Client: The target is a metal-binding protein from Gammaproteobacteria: MESVHGHNVLNLVKEQESALTRDALLVAISEQFGDTARYHTCSARDLTAEELIDQFVEKGKLVEAEGSIQYKGCNCHCH

The starting nanobody is: QVQLQESGGGLVQAGGSLRLSCAASGNISSINRTGWYRQAPGKERELVASIFVLNITNYADSVKGRFTISRDNAKNTVYLQMNSLKPEDTAVYYCAASTLAFLASEAGREELYDYWGQGTQVTVSS

Structure prediction before any mutation:
Amino acid sequence: MESVHGHNVLNLVKEQESALTRDALLVAISEQFGDTARYHTCSARDLTAEELIDQFVEKGKLVEAEGSIQYKGCNCHCH
Amino acid sequence: QVQLQESGGGLVQAGGSLRLSCAASGNISSINRTGWYRQAPGKERELVASIFVLNITNYADSVKGRFTISRDNAKNTVYLQMNSLKPEDTAVYYCAASTLAFLASEAGREELYDYWGQGTQVTVSS
């Protein structure tokens, strides 16, 4: 299966107004793209869904606090 | 606690349409999946459609292309738009909600849903 660009995941979270748990997000990503899918960004390749979320939180595109994940903001240009 | 109230059922001619509503109240921020089930007389209750976080949807094969589940977060309401109705769609329709995270392949497991509405009758005449 081709690698999934992380923008696809960020766009899905952006549409979710309410906070969601990490578990719910991981299940939703697996449902959408398959449990064996790999992900990439401009700066990283061959990521699992969990690693992708970790990078988005580290870079401030997602906020994870008190068991909840929310969309914070995205410069959605990988170029 | 979460309370669910269905509405929009009724009698309709075959080929017609209805929209069911499931209004949620209470501690609704914990809901991950809302599903529509139906039970025809003498039959087991079956999942018709569900909507999960990130607007991920799934449908029973018997309703694909005819029914659409959607959500309006501002109104805390989940809808089931039912088009091209057939007499076989006659049933009591139930709204159910779950606070658990699970794949669509598990969405038909009634034990995963904590909250249930009272049901609304849909009757499709030929």

Consultant: Every structure and binding outcome here is a computational prediction, not a measurement.

Client: Numbering each chain sequentially, characterise the binding outcome of changing the binder's valine 53 to histidine and alanine 101 to tyrosine.

Consultant: Val53 in CDR2 rests on the target's Leu20 and Ala24, and Ala101 in CDR3 on its Ala24 and Val27. Predicted binding is severely impaired, with no reliable placement of the nanobody. Either ring may crowd this nonpolar patch.

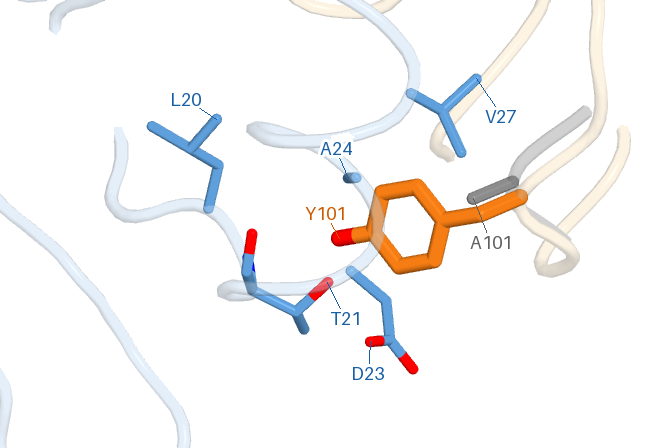
Alanine 101 to tyrosine near target Ala24 and Val27, with the old side chain gray, the new orange and the target's residues blue. Dashes in these pictures mark polar contacts in a single prediction; the text goes by what most predictions agree on, which may be fewer bonds.

Client: Is leucine 54 to lysine, with leucine 103 to methionine, an upgrade?

Consultant: Leu54 in CDR2 touches the target's Leu12, Gln16 and Ala28, and its backbone hydrogen-bonds to Gln16. Leu103 in CDR3 lies against target Val27 and Glu31. Yes, a predicted upgrade, and the new incumbent. Lys54 keeps the Gln16 contacts and trades the others for a salt bridge to target Glu17. Met103 touches target Ser30 and Glu31, while Val53 loses Ala24. The charge pair plausibly helps, though either change could be responsible.

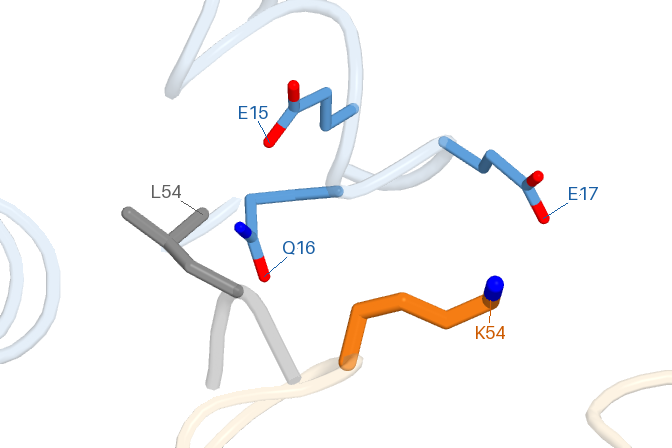
Leucine 54 to lysine beside target Glu15, Gln16 and Glu17.

Client: Would asparagine 55 to glutamine, with alanine 101 to lysine, outcompete the incumbent?

Consultant: Asn55 in CDR2 grazes the target's Glu15 and Gln16, and Ala101 now meets its Asp23, Ala24 and Val27. No, it would plausibly lose badly, as no convincing complex emerges. Despite the nearby aspartate, lysine may be too long for alanine's place.

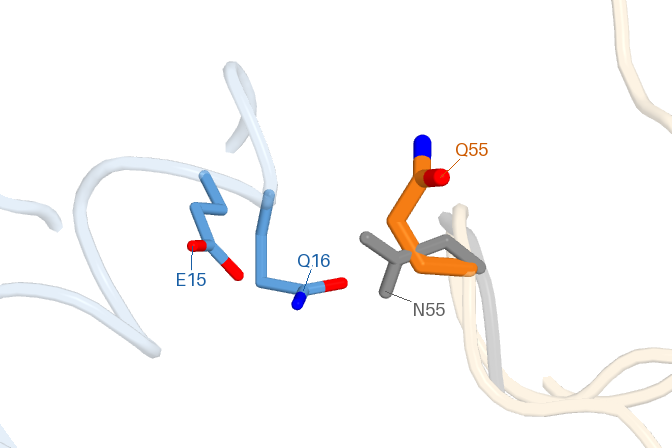
Asparagine 55 to glutamine beside target Glu15 and Gln16.

Client: Predict the consequence of phenylalanine 52 to lysine and lysine 54 to serine for target engagement.

Consultant: Phe52 in CDR2 covers the target's Ala24, Val27 and Ala28, while Lys54 holds its Gln16 and Glu17. Probably much weaker engagement, with the binding position unresolved. The pair puts a charge on a nonpolar helix face and removes the salt bridge, and either could hurt.

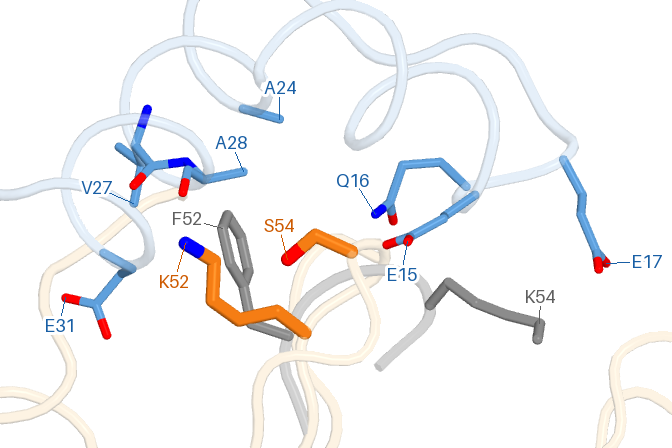
Phenylalanine 52 to lysine and lysine 54 to serine near target Gln16, Glu17, Val27 and Ala28.

Client: Would ordering valine 53 to leucine, with alanine 104 to serine, give me a better binder?

Consultant: Val53 now touches the target's Gln16 and Leu20, and Ala104 in CDR3 hydrogen-bonds through its backbone to target Glu31. Yes, a better binder is predicted, and it becomes the incumbent. Leu53 keeps the same partners, perhaps fitting more snugly. Ser104 retains the backbone bond and adds one from its hydroxyl, a natural donor for Glu31's carboxylate.

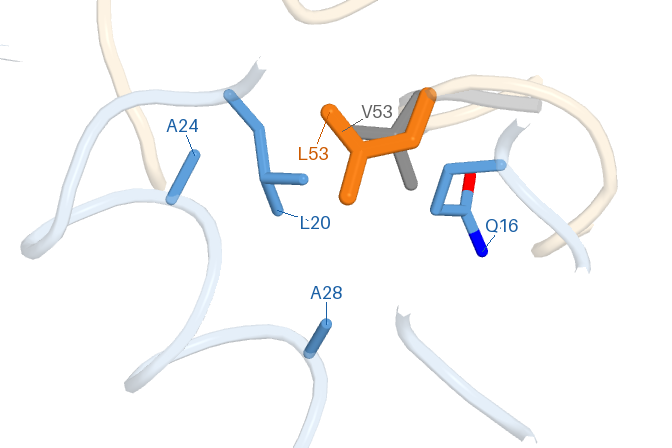
Valine 53 to leucine near target Gln16 and Leu20.

Client: Characterise the binding outcome of leucine 53 to valine alone.

Consultant: Leu53 sits against the target's Gln16 and Leu20. Modelled binding is impaired, so leucine stays. Valine touches the same residues, so the contacts don't explain the loss; leucine's extra reach may fill the space better. This isolates a contribution from Leu53.

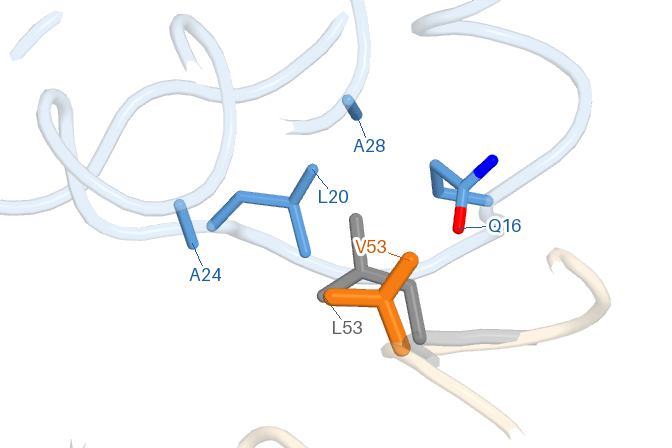
Leucine 53 to valine near target Gln16 and Leu20.

Client: Is phenylalanine 52 to isoleucine, with serine 104 to threonine, an upgrade?

Consultant: Phe52 spans the target's Ala24, Val27 and Ala28, and Ser104 bonds to its Glu31. No, a steep predicted downgrade, without a trustworthy pose. Both replacements preserve the general chemistry but branch close to the backbone, so shape may matter at one or both sites.

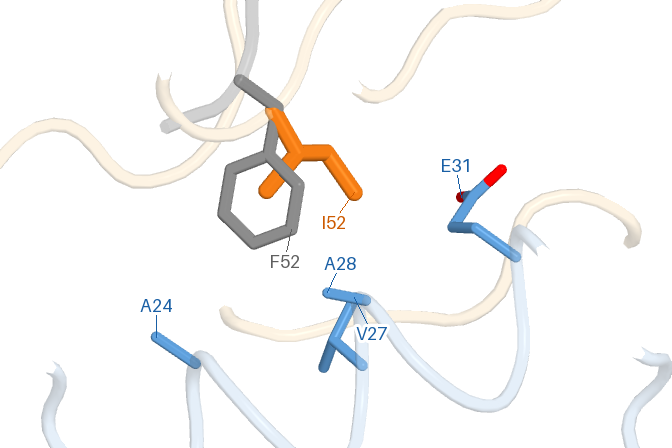
Phenylalanine 52 to isoleucine near target Ala24, Val27 and Ala28.

Client: Would lysine 54 to leucine, with serine 104 to alanine, outcompete the incumbent?

Consultant: Lys54 pairs with the target's Glu17 and contacts its Gln16, while Ser104 holds its Glu31. No, it would plausibly lose by a wide margin. Both backbone bonds survive and Leu54 regains target Leu12 and Ala28, but the salt bridge and hydroxyl bond vanish. Phe52 also loses Ala24, and Leu53 shifts from Gln16 to Ala24. The added nonpolar contact apparently cannot replace those polar links.

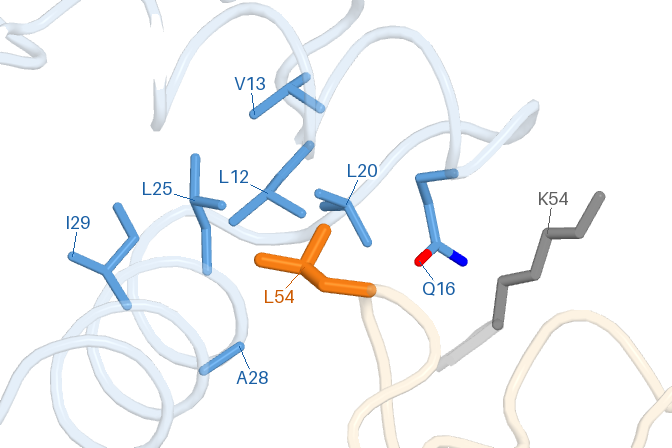
Lysine 54 to leucine near target Leu12, Gln16 and Ala28.

Client: Predict the consequence of isoleucine 56 to glutamine for target engagement.

Consultant: Ile56 in CDR2 leans on the target's Ala28 and Glu31. Probably stronger engagement, making this the incumbent. Gln56 keeps both contacts and adds a hydrogen bond to Ala28's backbone. That bond is the likely benefit, since an amide can donate where isoleucine's hydrocarbon cannot.

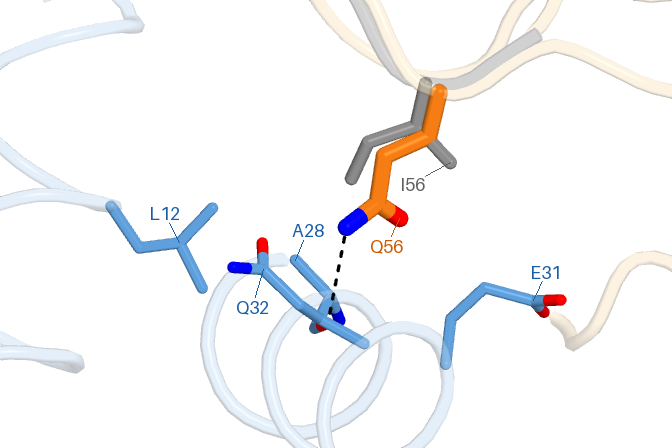
Isoleucine 56 to glutamine near target Ala28, Glu31 and Gln32.

Client: Would ordering asparagine 32 to arginine, with leucine 53 to glycine, give me a better binder?

Consultant: Asn32 in CDR1 just brushes the target's Ala24, and Leu53 contacts its Gln16 and Leu20. No, a far worse binder is expected, with no dependable docking. Glycine removes a useful side chain and may loosen the loop, while arginine adds bulk and charge.

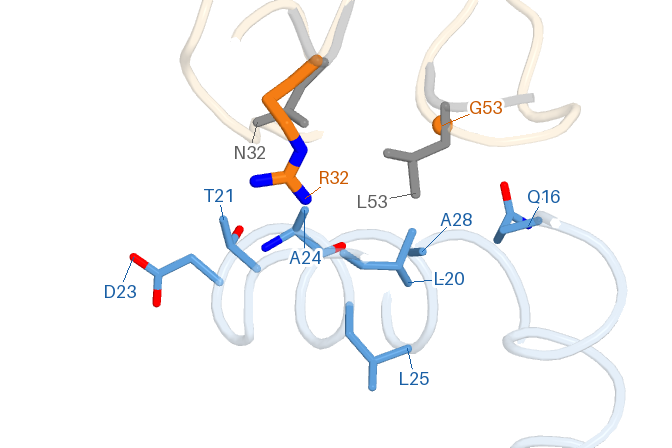
Asparagine 32 to arginine and leucine 53 to glycine near target Gln16, Leu20 and Ala24.

Client: Characterise the binding outcome of leucine 53 to phenylalanine and phenylalanine 102 to tyrosine.

Consultant: Leu53 nestles against the target's Gln16 and Leu20, while Phe102 in CDR3 skims its Val27. Predicted binding is greatly impaired, and the complex is uncertain. A rigid ring may not fit at 53, though tyrosine's hydroxyl could also be at fault.

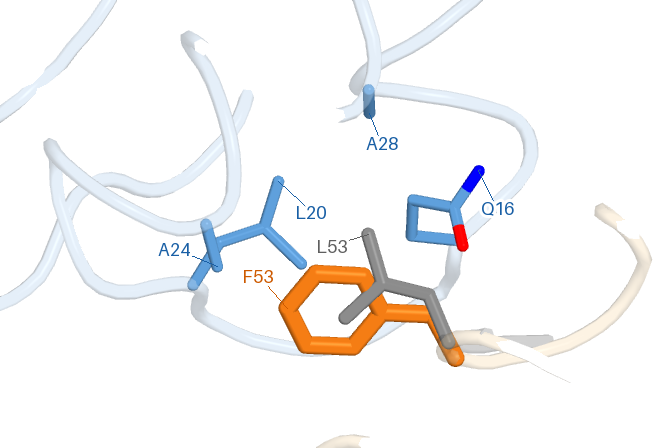
Leucine 53 to phenylalanine near target Gln16 and Leu20.

Client: Is phenylalanine 52 to leucine an upgrade?

Consultant: Phe52 lies across the target's Ala24, Val27 and Ala28. No, a large predicted downgrade, leaving no credible pose. With nothing else changed, this suggests hydrophobicity alone is insufficient. The small alanines probably leave a shallow surface that a broad, flat ring covers best.

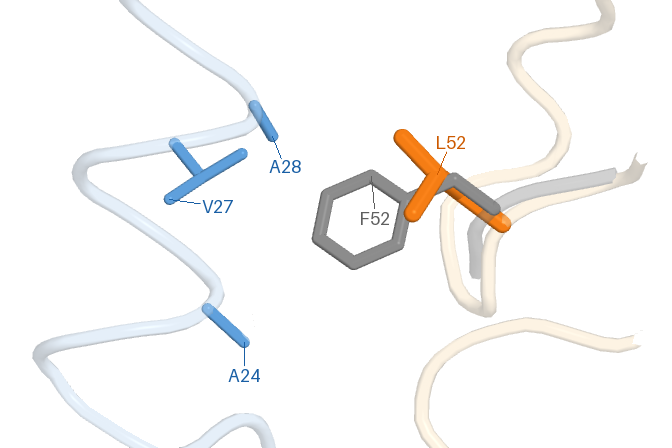
Phenylalanine 52 to leucine near target Ala24, Val27 and Ala28.

Client: Would leucine 53 to valine outcompete the incumbent now that Gln56 is present?

Consultant: Leu53 still meets the target's Gln16 and Leu20. No, it would plausibly lose heavily, this time without a settled binding position. That again favors leucine's reach, though the contacts don't explain why the penalty is larger.

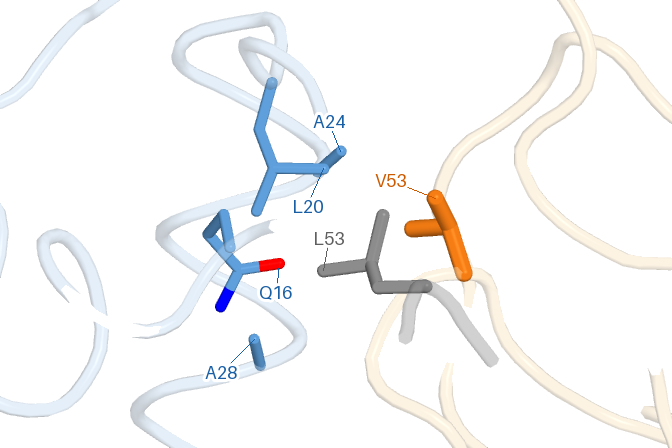
Leucine 53 to valine near target Gln16, Leu20 and Ala24.

Client: Predict the consequence of phenylalanine 52 to leucine and alanine 101 to proline for target engagement.

Consultant: Both binder residues touch the target's Ala24 and Val27, and Phe52 also reaches Ala28. Probably far weaker engagement, with no reliable arrangement of the chains. Leu52 alone already has that effect, so this says little about proline.

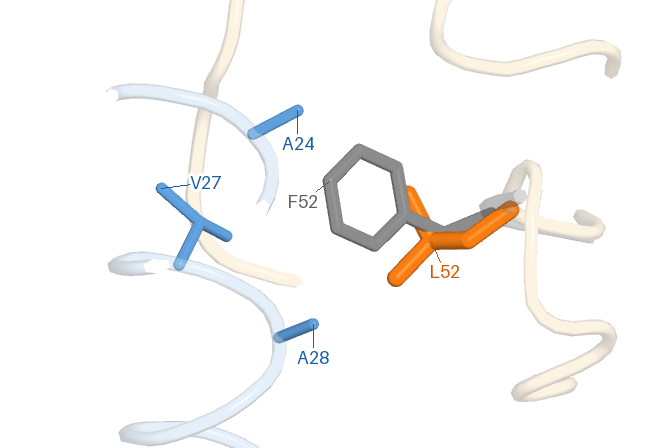
Phenylalanine 52 to leucine beside target Ala24, Val27 and Ala28.

Client: Would ordering asparagine 32 to phenylalanine, with serine 104 to lysine, give me a better binder?

Consultant: Asn32 hardly reaches the target's Ala24, while Ser104 bonds to its Glu31 through backbone and side chain. No, a much worse binder is predicted. Phe32 gains packing against target Thr21 and Ala24. Lys104 keeps the backbone bond and lies along Glu31 without forming a salt bridge, and Gln56 loses its Glu31 contact. Losing the hydroxyl bond may contribute; opposite charges nearby do not guarantee a pairing.

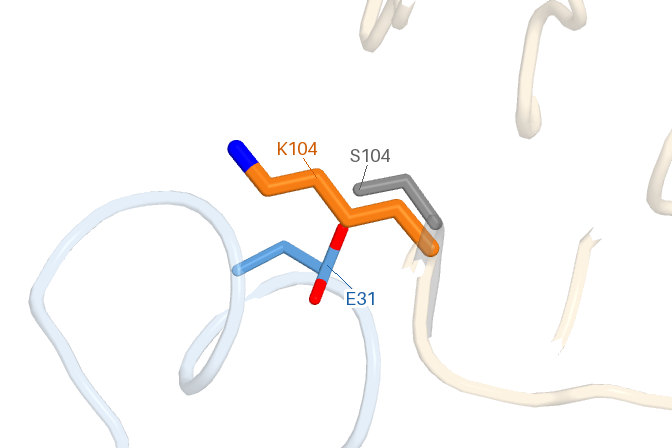
Serine 104 to lysine beside target Glu31.

Client: Characterise the binding outcome of alanine 101 to tyrosine and phenylalanine 102 to leucine.

Consultant: Ala101 tucks against the target's Ala24 and Val27, and Phe102 lightly touches that valine. Computed binding is strongly impaired, with no clear pose. Tyrosine may again be too bulky, although losing the neighbouring ring could matter too.

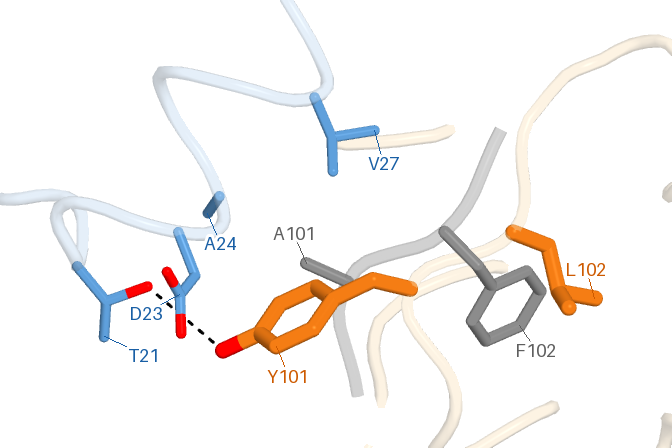
Alanine 101 to tyrosine and phenylalanine 102 to leucine near target Asp23, Ala24 and Val27.

Client: Is asparagine 32 to aspartate, with alanine 101 to serine, an upgrade?

Consultant: Asn32 skirts the target's Ala24, and Ala101 contacts its Ala24 and Val27. No, a major predicted downgrade, and the nanobody's placement is doubtful. Sizes change little, so the cause may be a hydroxyl on the nonpolar patch or a negative charge near target Asp23.

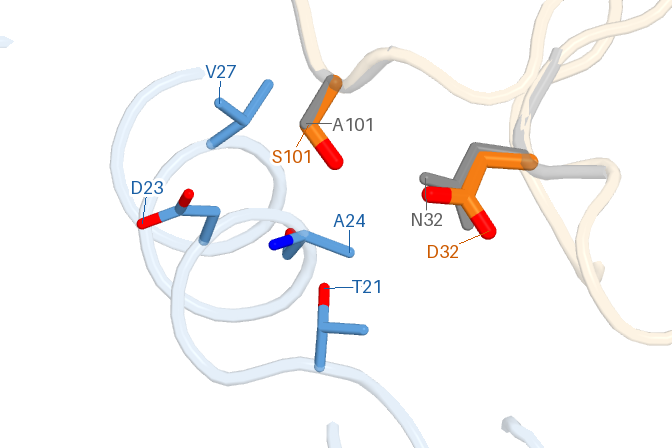
Asparagine 32 to aspartate and alanine 101 to serine near target Asp23, Ala24 and Val27.

Client: Which design is best overall?

Consultant: The incumbent carrying Leu53, Lys54, Gln56, Met103 and Ser104. It has a confidently modelled interface and is predicted to bind far better than the start.

Its sequence is: QVQLQESGGGLVQAGGSLRLSCAASGNISSINRTGWYRQAPGKERELVASIFLKNQTNYADSVKGRFTISRDNAKNTVYLQMNSLKPEDTAVYYCAASTLAFMSSEAGREELYDYWGQGTQVTVSS

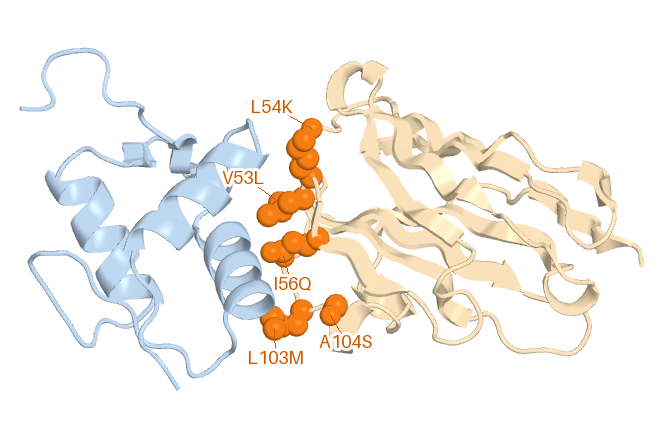
The final complex, target pale blue and binder pale orange, with side chains that differ from the start as orange spheres.

Client: What does this target want from a binder?

Consultant: The predictions favor close nonpolar packing bordered by polar links. At the centre, keep the binder's aromatic Phe52 over target Ala24, Val27 and Ala28, Leu53 against target Gln16 and Leu20, and small Ala101 beside target Ala24 and Val27. Around them, they favor Lys54 pairing with target Glu17, Gln56 bonding to target Ala28's backbone, Ser104 donating to target Glu31, and Met103 along target Ser30 and Glu31. Evidence is clearest for positions 52, 53 and 56, which have single-change comparisons.

Avoid losing the ring at 52, shortening 53, or dropping the polar links at 54 and 104 together. Be wary of rings at 53 and bulk or polarity at 101. Even the lightly contacting binder positions 32, 55 and 102 deserve caution: every variant altering them fares far worse in the predictions, though always alongside another change.